# A nanobody against a Streptomyces AfsR/SARP regulator

The target is an AfsR/SARP family transcriptional regulator from Streptomyces, possibly a single domain of it.

Target sequence: MRFGVLGPLAVWTADGEPVPIPGAKVRALLAHLLVEPGRAVSVGRLVDELWGAALPDDPGNTLQGKVSQLRRALERAEPGGRELVVSGAGASGYLLRTGPGAVDAGRF

Starting nanobody: QVQLAETGGGLVQPGGARTLSCAASESISSFIVMGWYRQAPGKPRELVAEIDEDGDTFYGDSLKGRFTISRDNAANTVNLQMNNLAPEDTALYYCNAVLLRGGRESEYWGQGTQVTVSS

In silico complex, binder last:
């Protein structure tokens, strides 16, 4: 699976087929995980970036719901796609596991 | 235990329209996503449409913009408006809902409602 962040957020299967990521919050979640692929982004950081001052009643649970939706979207596109979104222990957050050259911003 | 009940199935003529409704035993606002799947004989179950808690929607590729998913908070239902039905839309249509509570994700399915488009 390949990711583009140098323009509008874009996702492709290994075969080059576009992967739709429905929902503005789910797309924002993916974009934040792509800033530093393979590095965990904390729950607190993701909550702040996604909701800012307009926090939901249970921000951790709401974030977990958006993570679930992201995993569902990736799995629909390719078998094993849900495994790309890795949970850290406790509040250490989430990371996106990508292969070499899978993210356009990471190419030098 | 969450219960989902589909209504609105039946026999319909080609080119016809039909609305399916899914009633839930608890508030539909409790689910992170609700949706409709369908399964024709001899085929795998496929996603038709889903709607999340923010009202964002996603549709399966084969629908050609003929189907619309919506929530009705007053009736506590998730509805699928199907237009311009064709024989290939004949299937058992299932309601699906995902609950996230206390960090635990649970998925629920209805019994299904048959839609048959006459040839």
């Amino acid at each position: 699976m390949r990711f583009g962040v140098l323009g509008p957020l874009a996702v492709w299967t290994a075969d080059g087929e576009p992967v739709p990521i429905p929902g503005a919050k789910v797309r924002a979640l993916l974009a934040h995980l792509l800033v530093e692929p393979g590095r965990a982004v904390s729950v607190g950081r993701l909550v702040d970036e996604l909701w800012g001052a307009a926090l939901p009643d249970d921000p951790g649970n709401t974030l977990q719901g958006k993570v679930s939706q992201l995993r569902r979207a990736l799995e629909r596109a390719e078998p094993g796609g849900r495994e790309l979104v890795v949970s850290g222990a406790g509040a250490s957050g989430y990371l996106l596991r990508t292969g070499p050259g899978a993210v356009d911003a990471g190419r030098f | 235990q969450v219960q989902l009940a589909e209504t609105g199935g039946g026999l319909v003529q080609p080119g016809g329209a039909r609305t399916l409704s899914c009633a839930a035993s608890e508030s539909i606002s409790s689910f992170i996503v609700m949706g409709w799947y369908r399964q024709a004989p001899g085929k795998p179950r496929e996603l038709v449409a889903e709607i999340d808690e923010d009202g964002d929607t996603f549709y399966g590729d084969s629908l050609k913009g003929r189907f619309t998913i919506s929530r009705d908070n007053a009736a506590n239902t998730v509805n699928l408006q199907m237009n311009n039905l064709a024989p290939e839309d004949t299937a058992l249509y299932y309601c699906n809902a995902v609950l996230l509570r206390g960090g635990r994700e649970s998925e629920y399915w209805g019994q299904g409602t048959q839609v048959t488009v006459s040839s």

Residues are numbered sequentially along each chain, not by an antibody scheme. The site centers on a helical stretch of the target that presents Gln64, Gly65, Lys66, Ser68, Gln69, Arg72 and Arg76, beside a loop bearing Pro20, Pro22 and Gly23. The starting nanobody meets this basic surface with its three CDR loops and part of its framework. Every structure, gain, loss and unchanged result described here is estimated by computation, not measured.

## Across the three binding loops

Trial 1 changes the binder's Asp54 to Asn, Phe58 to Met and Asn96 to Glu. On the target, Asp54 forms a salt bridge with Lys66, Phe58 rests against Pro20, Pro22 and Arg76, and Asn96 grazes Arg72. The variant scores below the starting design. Glu96 bridges to Arg72, but the pose shifts: Asn54 only brushes Lys66, Met58 keeps just the prolines, and the binder's Gly103 loses its backbone hydrogen bond to Gln64. These losses may outweigh the new charge pair.

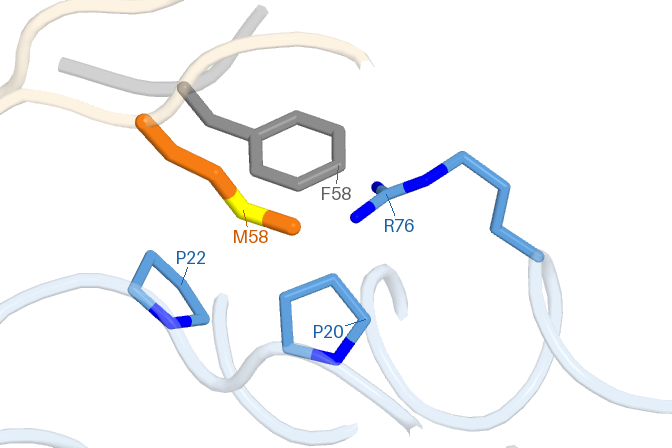
Phe58 to Met near Pro20, Pro22 and Arg76, with the old side chain gray, the new one orange and target residues blue. Dashes in these pictures mark polar contacts in a single prediction; the description keeps to bonds found in a majority of the models.

Trial 2 returns to the start and changes Ile32 to Ser, Val33 to Ile and Asp52 to Glu. Ile32 touches the target's Gly65 and bonds to Gln69 through its backbone, Val33 leans on Arg72, and Asp52 pairs with Lys66. The set is predicted to be very harmful. No reliable pose emerges, so the cause is uncertain.

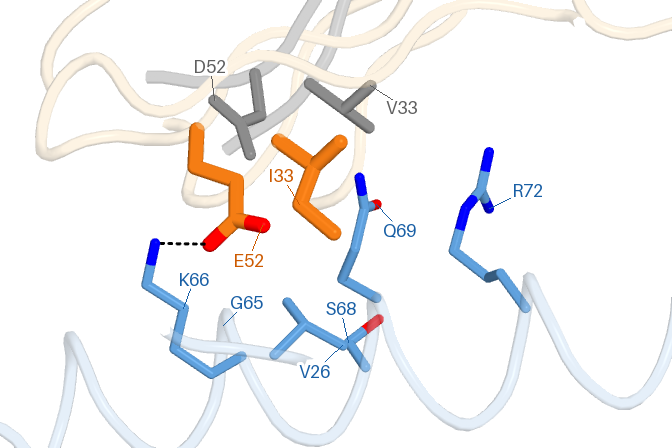
Asp52 to Glu and Val33 to Ile, with the target's Gly65, Lys66, Gln69 and Arg72.

In trial 3, Asn96 becomes Trp, Leu100 becomes Asp and Gly103 becomes Arg. Asn96 lies at the edge of the target's Arg72, while the other two engage Gln64. Predicted binding weakens sharply, and the binder cannot be placed with confidence. Added bulk and new charges may together be too much for CDR3.

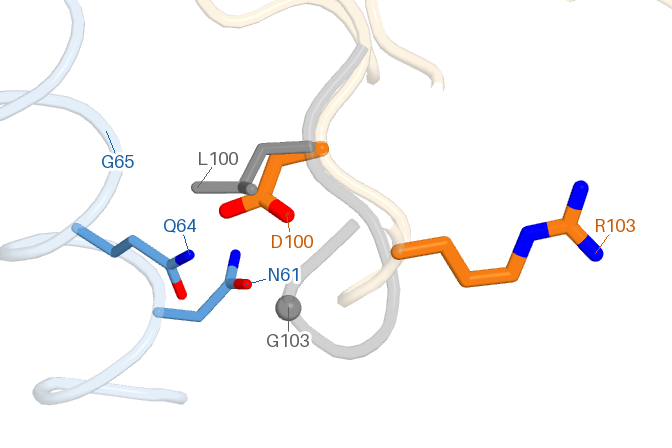
Leu100 to Asp and Gly103 to Arg, laid onto the earlier pose, near the target's Asn61, Gln64 and Gly65.

## CDR2 between the target's loop and helix

Trial 4 changes Glu53 to Gly, Asp54 to Ser and Phe58 to Met. Glu53 skims the target's Thr62 and Lys66, Asp54 bridges to Lys66, and Phe58 covers Pro20, Pro22 and Arg76. The variant is predicted to bind far better and becomes the best design so far.

The pose shifts. Gly53 has no lasting contact, Ser54 lightly touches the target's Pro56 and Thr62, and Met58 settles against Pro22, Gly23 and Gln69. The binder's Val33 gains packing with Gly65 and Gln69, and its Tyr37 a hydrogen bond to Arg76. In exchange, its Ile32 loses the bond to Gln69, and Leu47 and Glu50 lose their hold on Arg76. A trimmer CDR2 may let the binder seat better. Met58 also appeared in trial 1, so it does not ensure a gain by itself.

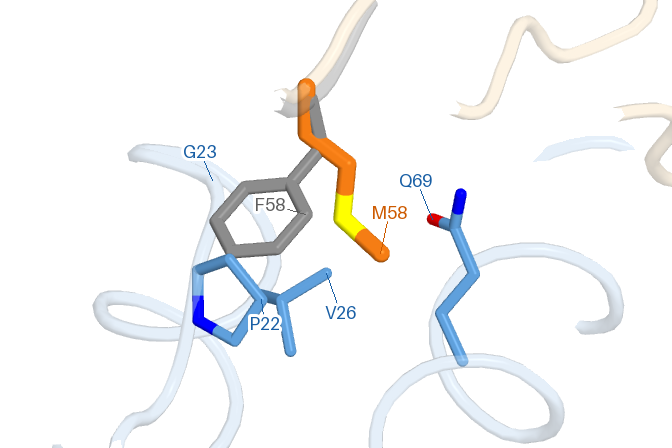
Phe58 to Met, with the old binder laid onto the new pose, beside the target's Pro22, Gly23, Val26 and Gln69.

Trial 5 changes only Met58, which lies against the target's Pro22, Gly23 and Gln69, to Trp. It scores far below the best design so far and yields no dependable pose. The rigid indole is probably too large for the space between loop and helix.

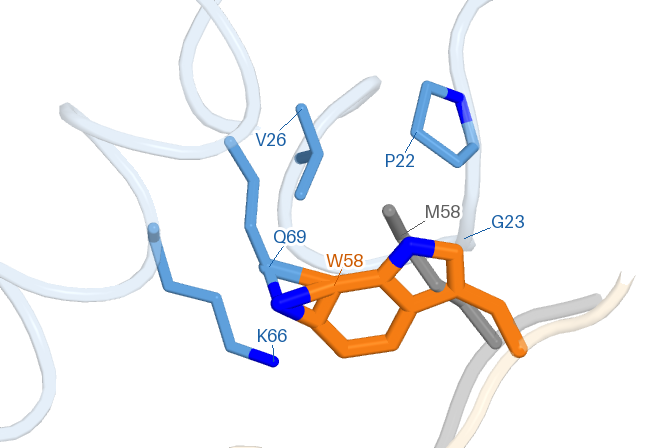
Met58 to Trp among the target's Pro22, Gly23, Val26, Lys66 and Gln69.

Trial 6 combines Ser54 to Asp, Met58 to Asn and Leu100 to Ala. Ser54 brushes the target's Pro56 and Thr62, Met58 spans loop and helix, and Leu100 rests on Gln64. Binding is predicted to weaken greatly. Asp54 bonds to Thr62 but sits close to the target's Asp57, while Asn58 and Ala100 make only faint contacts. Repulsion and thinner packing plausibly outweigh gains elsewhere, including a salt bridge from the binder's Glu105 to Arg71.

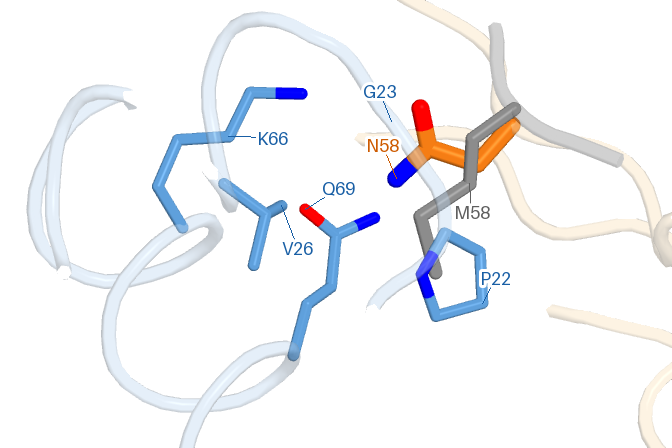
Met58 to Asn, facing the target's Pro22, Gly23, Val26, Lys66 and Gln69.

In trial 7, Asp56 becomes Ser. In the best design so far, this aspartate lies along the target's Lys66 and forms a salt bridge with it. The replacement is predicted to be harmful. Ser56 still hydrogen-bonds to the lysine, which suggests that the negative charge matters beyond a simple polar contact.

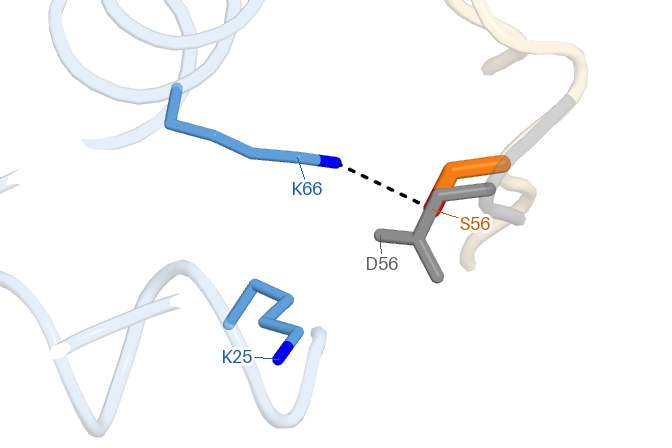
Asp56 to Ser, with the target's Lys25 and Lys66.

## The helix face and its flanks

Trial 8 changes Ile32 to Asp, Ser54 to Gly and Glu105 to Asp. Ile32 covers the target's Gly65, Ser54 grazes Pro56 and Thr62, and Glu105 hydrogen-bonds to Ser68. The variant is predicted to bind much worse, and its placement is unresolved. Glycine leaves a flat patch on a helix, and covering that with a charge may be costly, though the three effects cannot be separated.

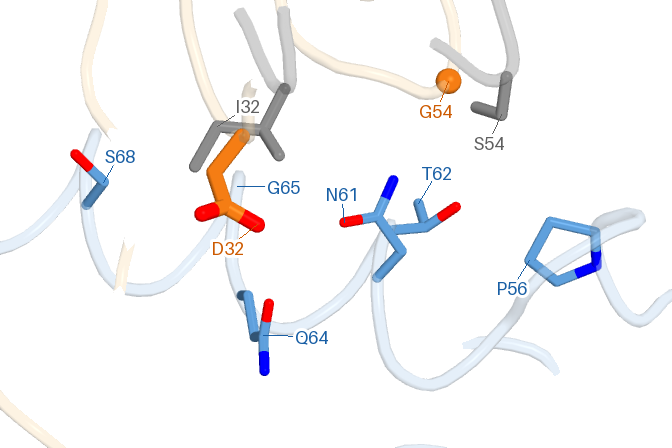
Ile32 to Asp and Ser54 to Gly, near the target's Pro56, Thr62, Gln64 and Gly65.

Trial 9 changes Ile32 to Gln, Met58 to Lys and Val98 to Trp. On the target, Ile32 meets Gly65, Met58 meets Pro22, Gly23 and Gln69, and Val98 just reaches Ser68 and Arg72. The score falls far below the best design so far, with no trustworthy pose. Two nonpolar contacts turn polar, and a lysine approaches an already basic surface; either could contribute, as could the bulky tryptophan.

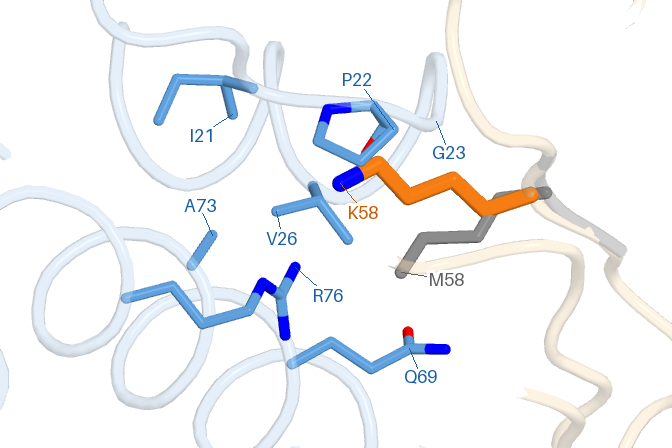
Met58 to Lys, laid onto the earlier pose, with the target's Pro22, Gly23, Val26, Gln69 and Arg76.

Trial 10 takes Met58, with its contacts to the target's Pro22, Gly23 and Gln69, to Asp. This is predicted to weaken binding. Asp58 forms a salt bridge with Lys66 and a hydrogen bond with Gln69, but gives up Pro22, and the binder's Asp56 loses its packing against Lys66. Nonpolar cover for the proline seems worth more than another partner for the lysine.

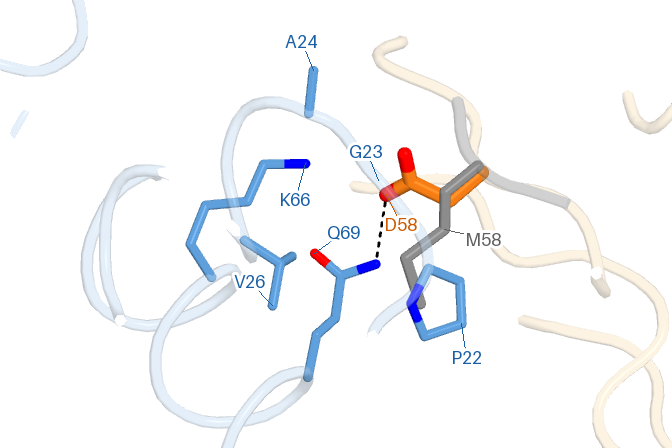
Met58 to Asp beside the target's Pro22, Gly23, Lys66 and Gln69.

## Around the target's Lys66 and Gln64

Trial 11 changes Asp52 to Glu, Tyr59 to Arg and Leu100 to Ile. Asp52 pairs with the target's Lys66, Tyr59 skims Pro22, and Leu100 touches Gln64. Together the replacements are predicted to be very harmful. Each new residue keeps its partner, yet the binder's Val33 leaves Gly65 and its Tyr37 leaves Arg76. The longer glutamate may nudge the binder out of register, but it is not tested alone.

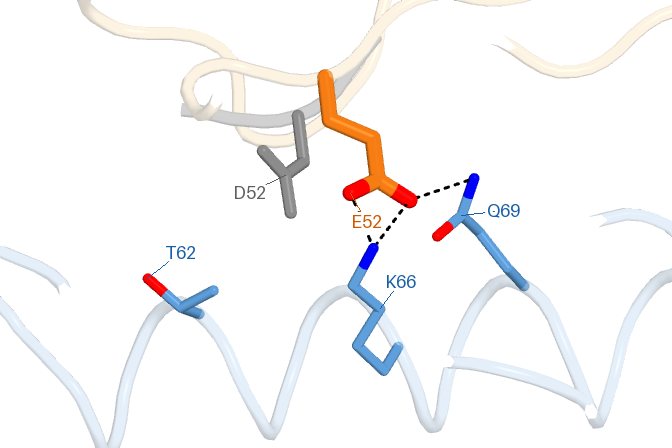
Asp52 to Glu near the target's Thr62, Lys66 and Gln69.

In trial 12, Asp52 becomes Met, Val98 becomes Glu and Leu100 becomes Ser. Their target partners are, in order, Lys66, a light touch on Ser68 and Arg72, and Gln64. The variant scores far lower, and no convincing complex forms. Removing a counter-charge for Lys66 is one likely cost.

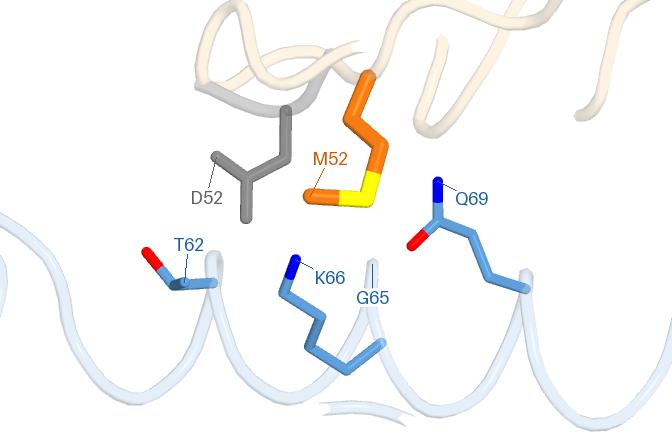
Asp52 to Met, with the target's Thr62, Gly65, Lys66 and Gln69.

Trial 13 makes the Leu100 to Ser replacement alone, at the contact with the target's Gln64. It is predicted to be harmless, scoring about level with the best design so far, and is not carried forward. Ser100 hardly reaches Gln64, so that packing appears dispensable. The loss in trial 12 more likely comes from Met52, Glu98 or both.

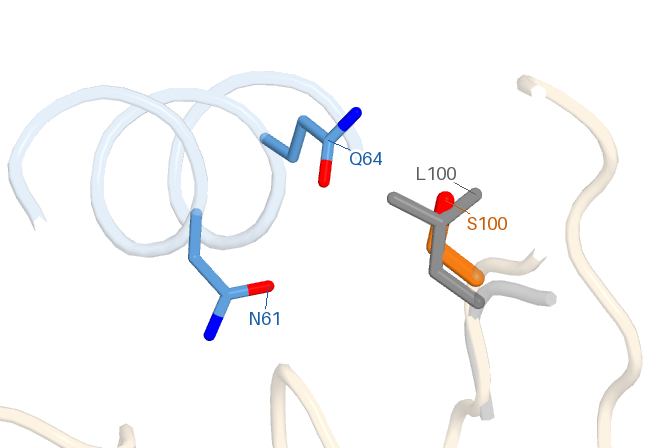
Leu100 to Ser near the target's Asn61 and Gln64.

Trial 14 changes Ser30 to Arg, Ser54 to Asp and Met58 to Asn. Ser30 has no regular target contact, Ser54 grazes Pro56 and Thr62, and Met58 touches Pro22, Gly23 and Gln69. Predicted binding is much weaker. Arg30 finds no partner, Asp54 bridges to Lys66, and Asn58 retains only Pro22. The binder's Val33 comes off Gly65 and Gln69, and its Tyr37 loses packing with Arg76. Added salt bridges again seem a poor trade for close fit.

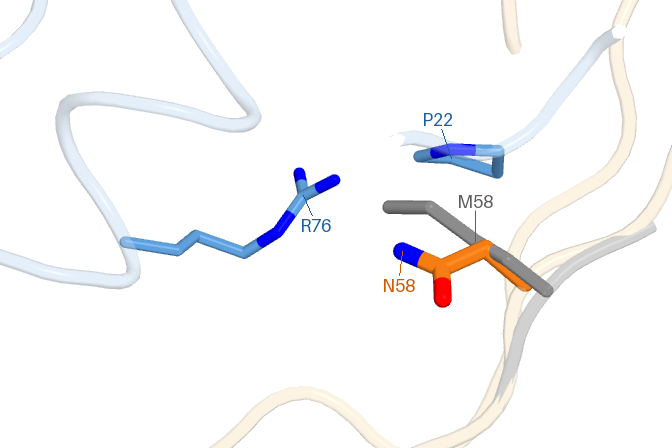
Met58 to Asn, with the old binder laid onto the new pose, near the target's Pro22 and Arg76.

Trial 15 changes Asp56 to Gly, Tyr59 to Trp and Leu100 to Ile, whose target partners are Lys66, the edge of Pro22, and Gln64. The variant is predicted to bind worse. Trp59 and Ile100 keep their predecessors' contacts, but Gly56 lets go of Lys66, and the binder's Tyr37 loses packing with Arg76. As in trial 7, the missing salt bridge is a plausible cause.

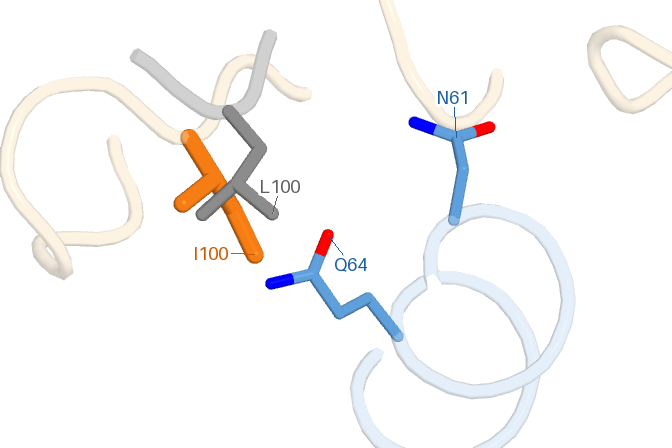
Leu100 to Ile beside the target's Asn61 and Gln64.

## The Pro22 loop and the turn of CDR2

Trial 16 changes Met58, still against the target's Pro22, Gly23 and Gln69, to Leu. The replacement is predicted to be helpful, and this variant becomes the best design so far. Leu58 keeps Pro22 and Gly23 but no longer rests on Gln69. The contacts alone do not explain the gain; leucine may fit the loop while giving up less flexibility than methionine.

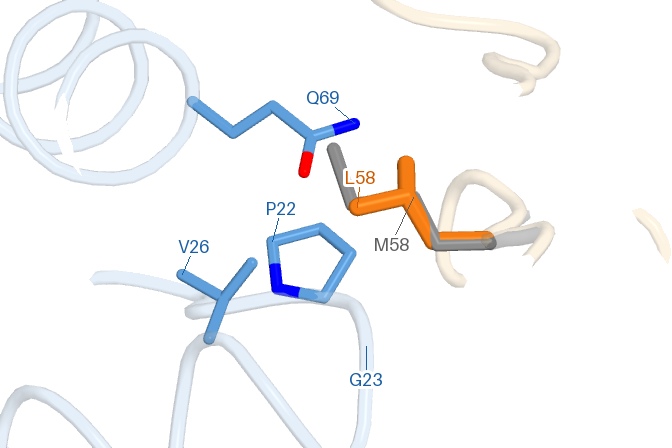
Met58 to Leu, with the target's Pro22, Gly23, Val26 and Gln69.

Trial 17 changes Leu58 to Phe, Tyr59 to Phe and Glu107 to Leu. Leu58 covers the target's Pro22 and Gly23, Tyr59 brushes Pro22, and Glu107 grazes Arg72. The variant scores far below the best design so far and has no well-defined pose. Phenylalanine was accommodated in the starting pose, but it may crowd the shifted one, and losing an acid near Arg72 could also count.

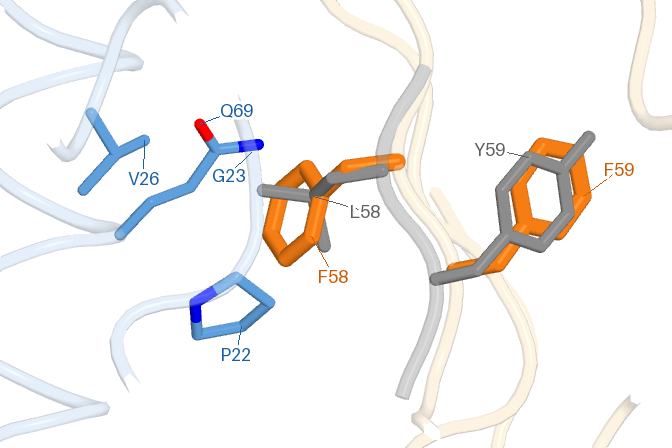
Leu58 to Phe and Tyr59 to Phe, by the target's Pro22, Gly23, Val26 and Gln69.

Trial 18 restores Gly53, which has no persistent target contact, to Glu. This single replacement is predicted to weaken binding greatly. Glu53 only skims the target's Lys66 and Gln69, and the pose shifts. The binder's Val33 loses Gly65 and Gln69 and its Leu47 loses Pro22, although Gly103 regains its bond to Gln64 and Glu107 its bridge to Arg72. Glycine probably supplies the room or backbone flexibility needed to seat the binder.

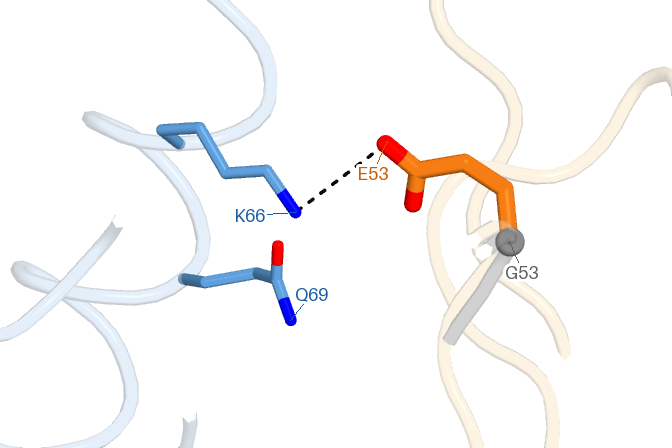
Gly53 to Glu, with the old binder laid onto the new pose, near the target's Lys66 and Gln69.

## The interface as a whole

The best design overall comes from trial 16 and carries Glu53 to Gly, Asp54 to Ser and Phe58 to Leu. It scores far above the start, and its interface is predicted with confidence.

Final nanobody: QVQLAETGGGLVQPGGARTLSCAASESISSFIVMGWYRQAPGKPRELVAEIDGSGDTLYGDSLKGRFTISRDNAANTVNLQMNNLAPEDTALYYCNAVLLRGGRESEYWGQGTQVTVSS

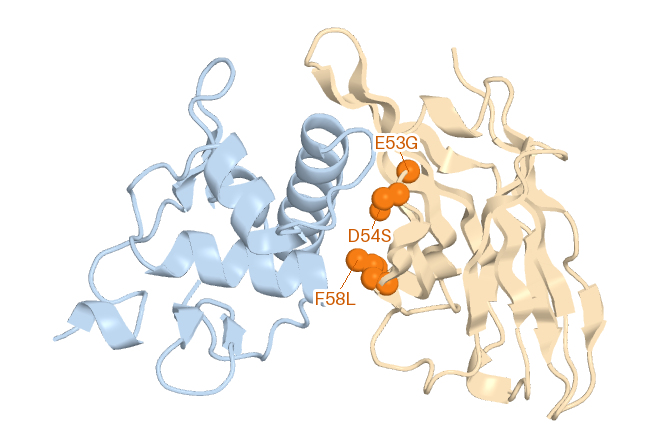
The final complex, with the target pale blue, the binder pale orange and the side chains that differ from the start as orange spheres.

The predictions favor a compact CDR2, with glycine at 53 and a medium-sized nonpolar side chain at 58, leucine being the best tried, against the target's Pro22 and Gly23. Serine at 54 accompanies these, though its own contribution is not isolated. The binder's Asp52 and Asp56 pair with Lys66, and single-replacement evidence supports the acid at 56.

The favored pose also lays the binder's nonpolar Ile32 and Val33 over the target's Gly65. Its Glu50 pairs with Arg72, Tyr37 bonds to Arg72 and Arg76, Leu47 meets Pro22 and Arg76, and Glu105 bonds to Ser68. Position 100 tolerates a small polar residue.

The predictions disfavor tryptophan or aspartate at 58, glutamate at 53 and loss of the charge at 56. Although the site is basic, they also disfavor extra salt bridges that come at the expense of packing against the target's helix and proline loop.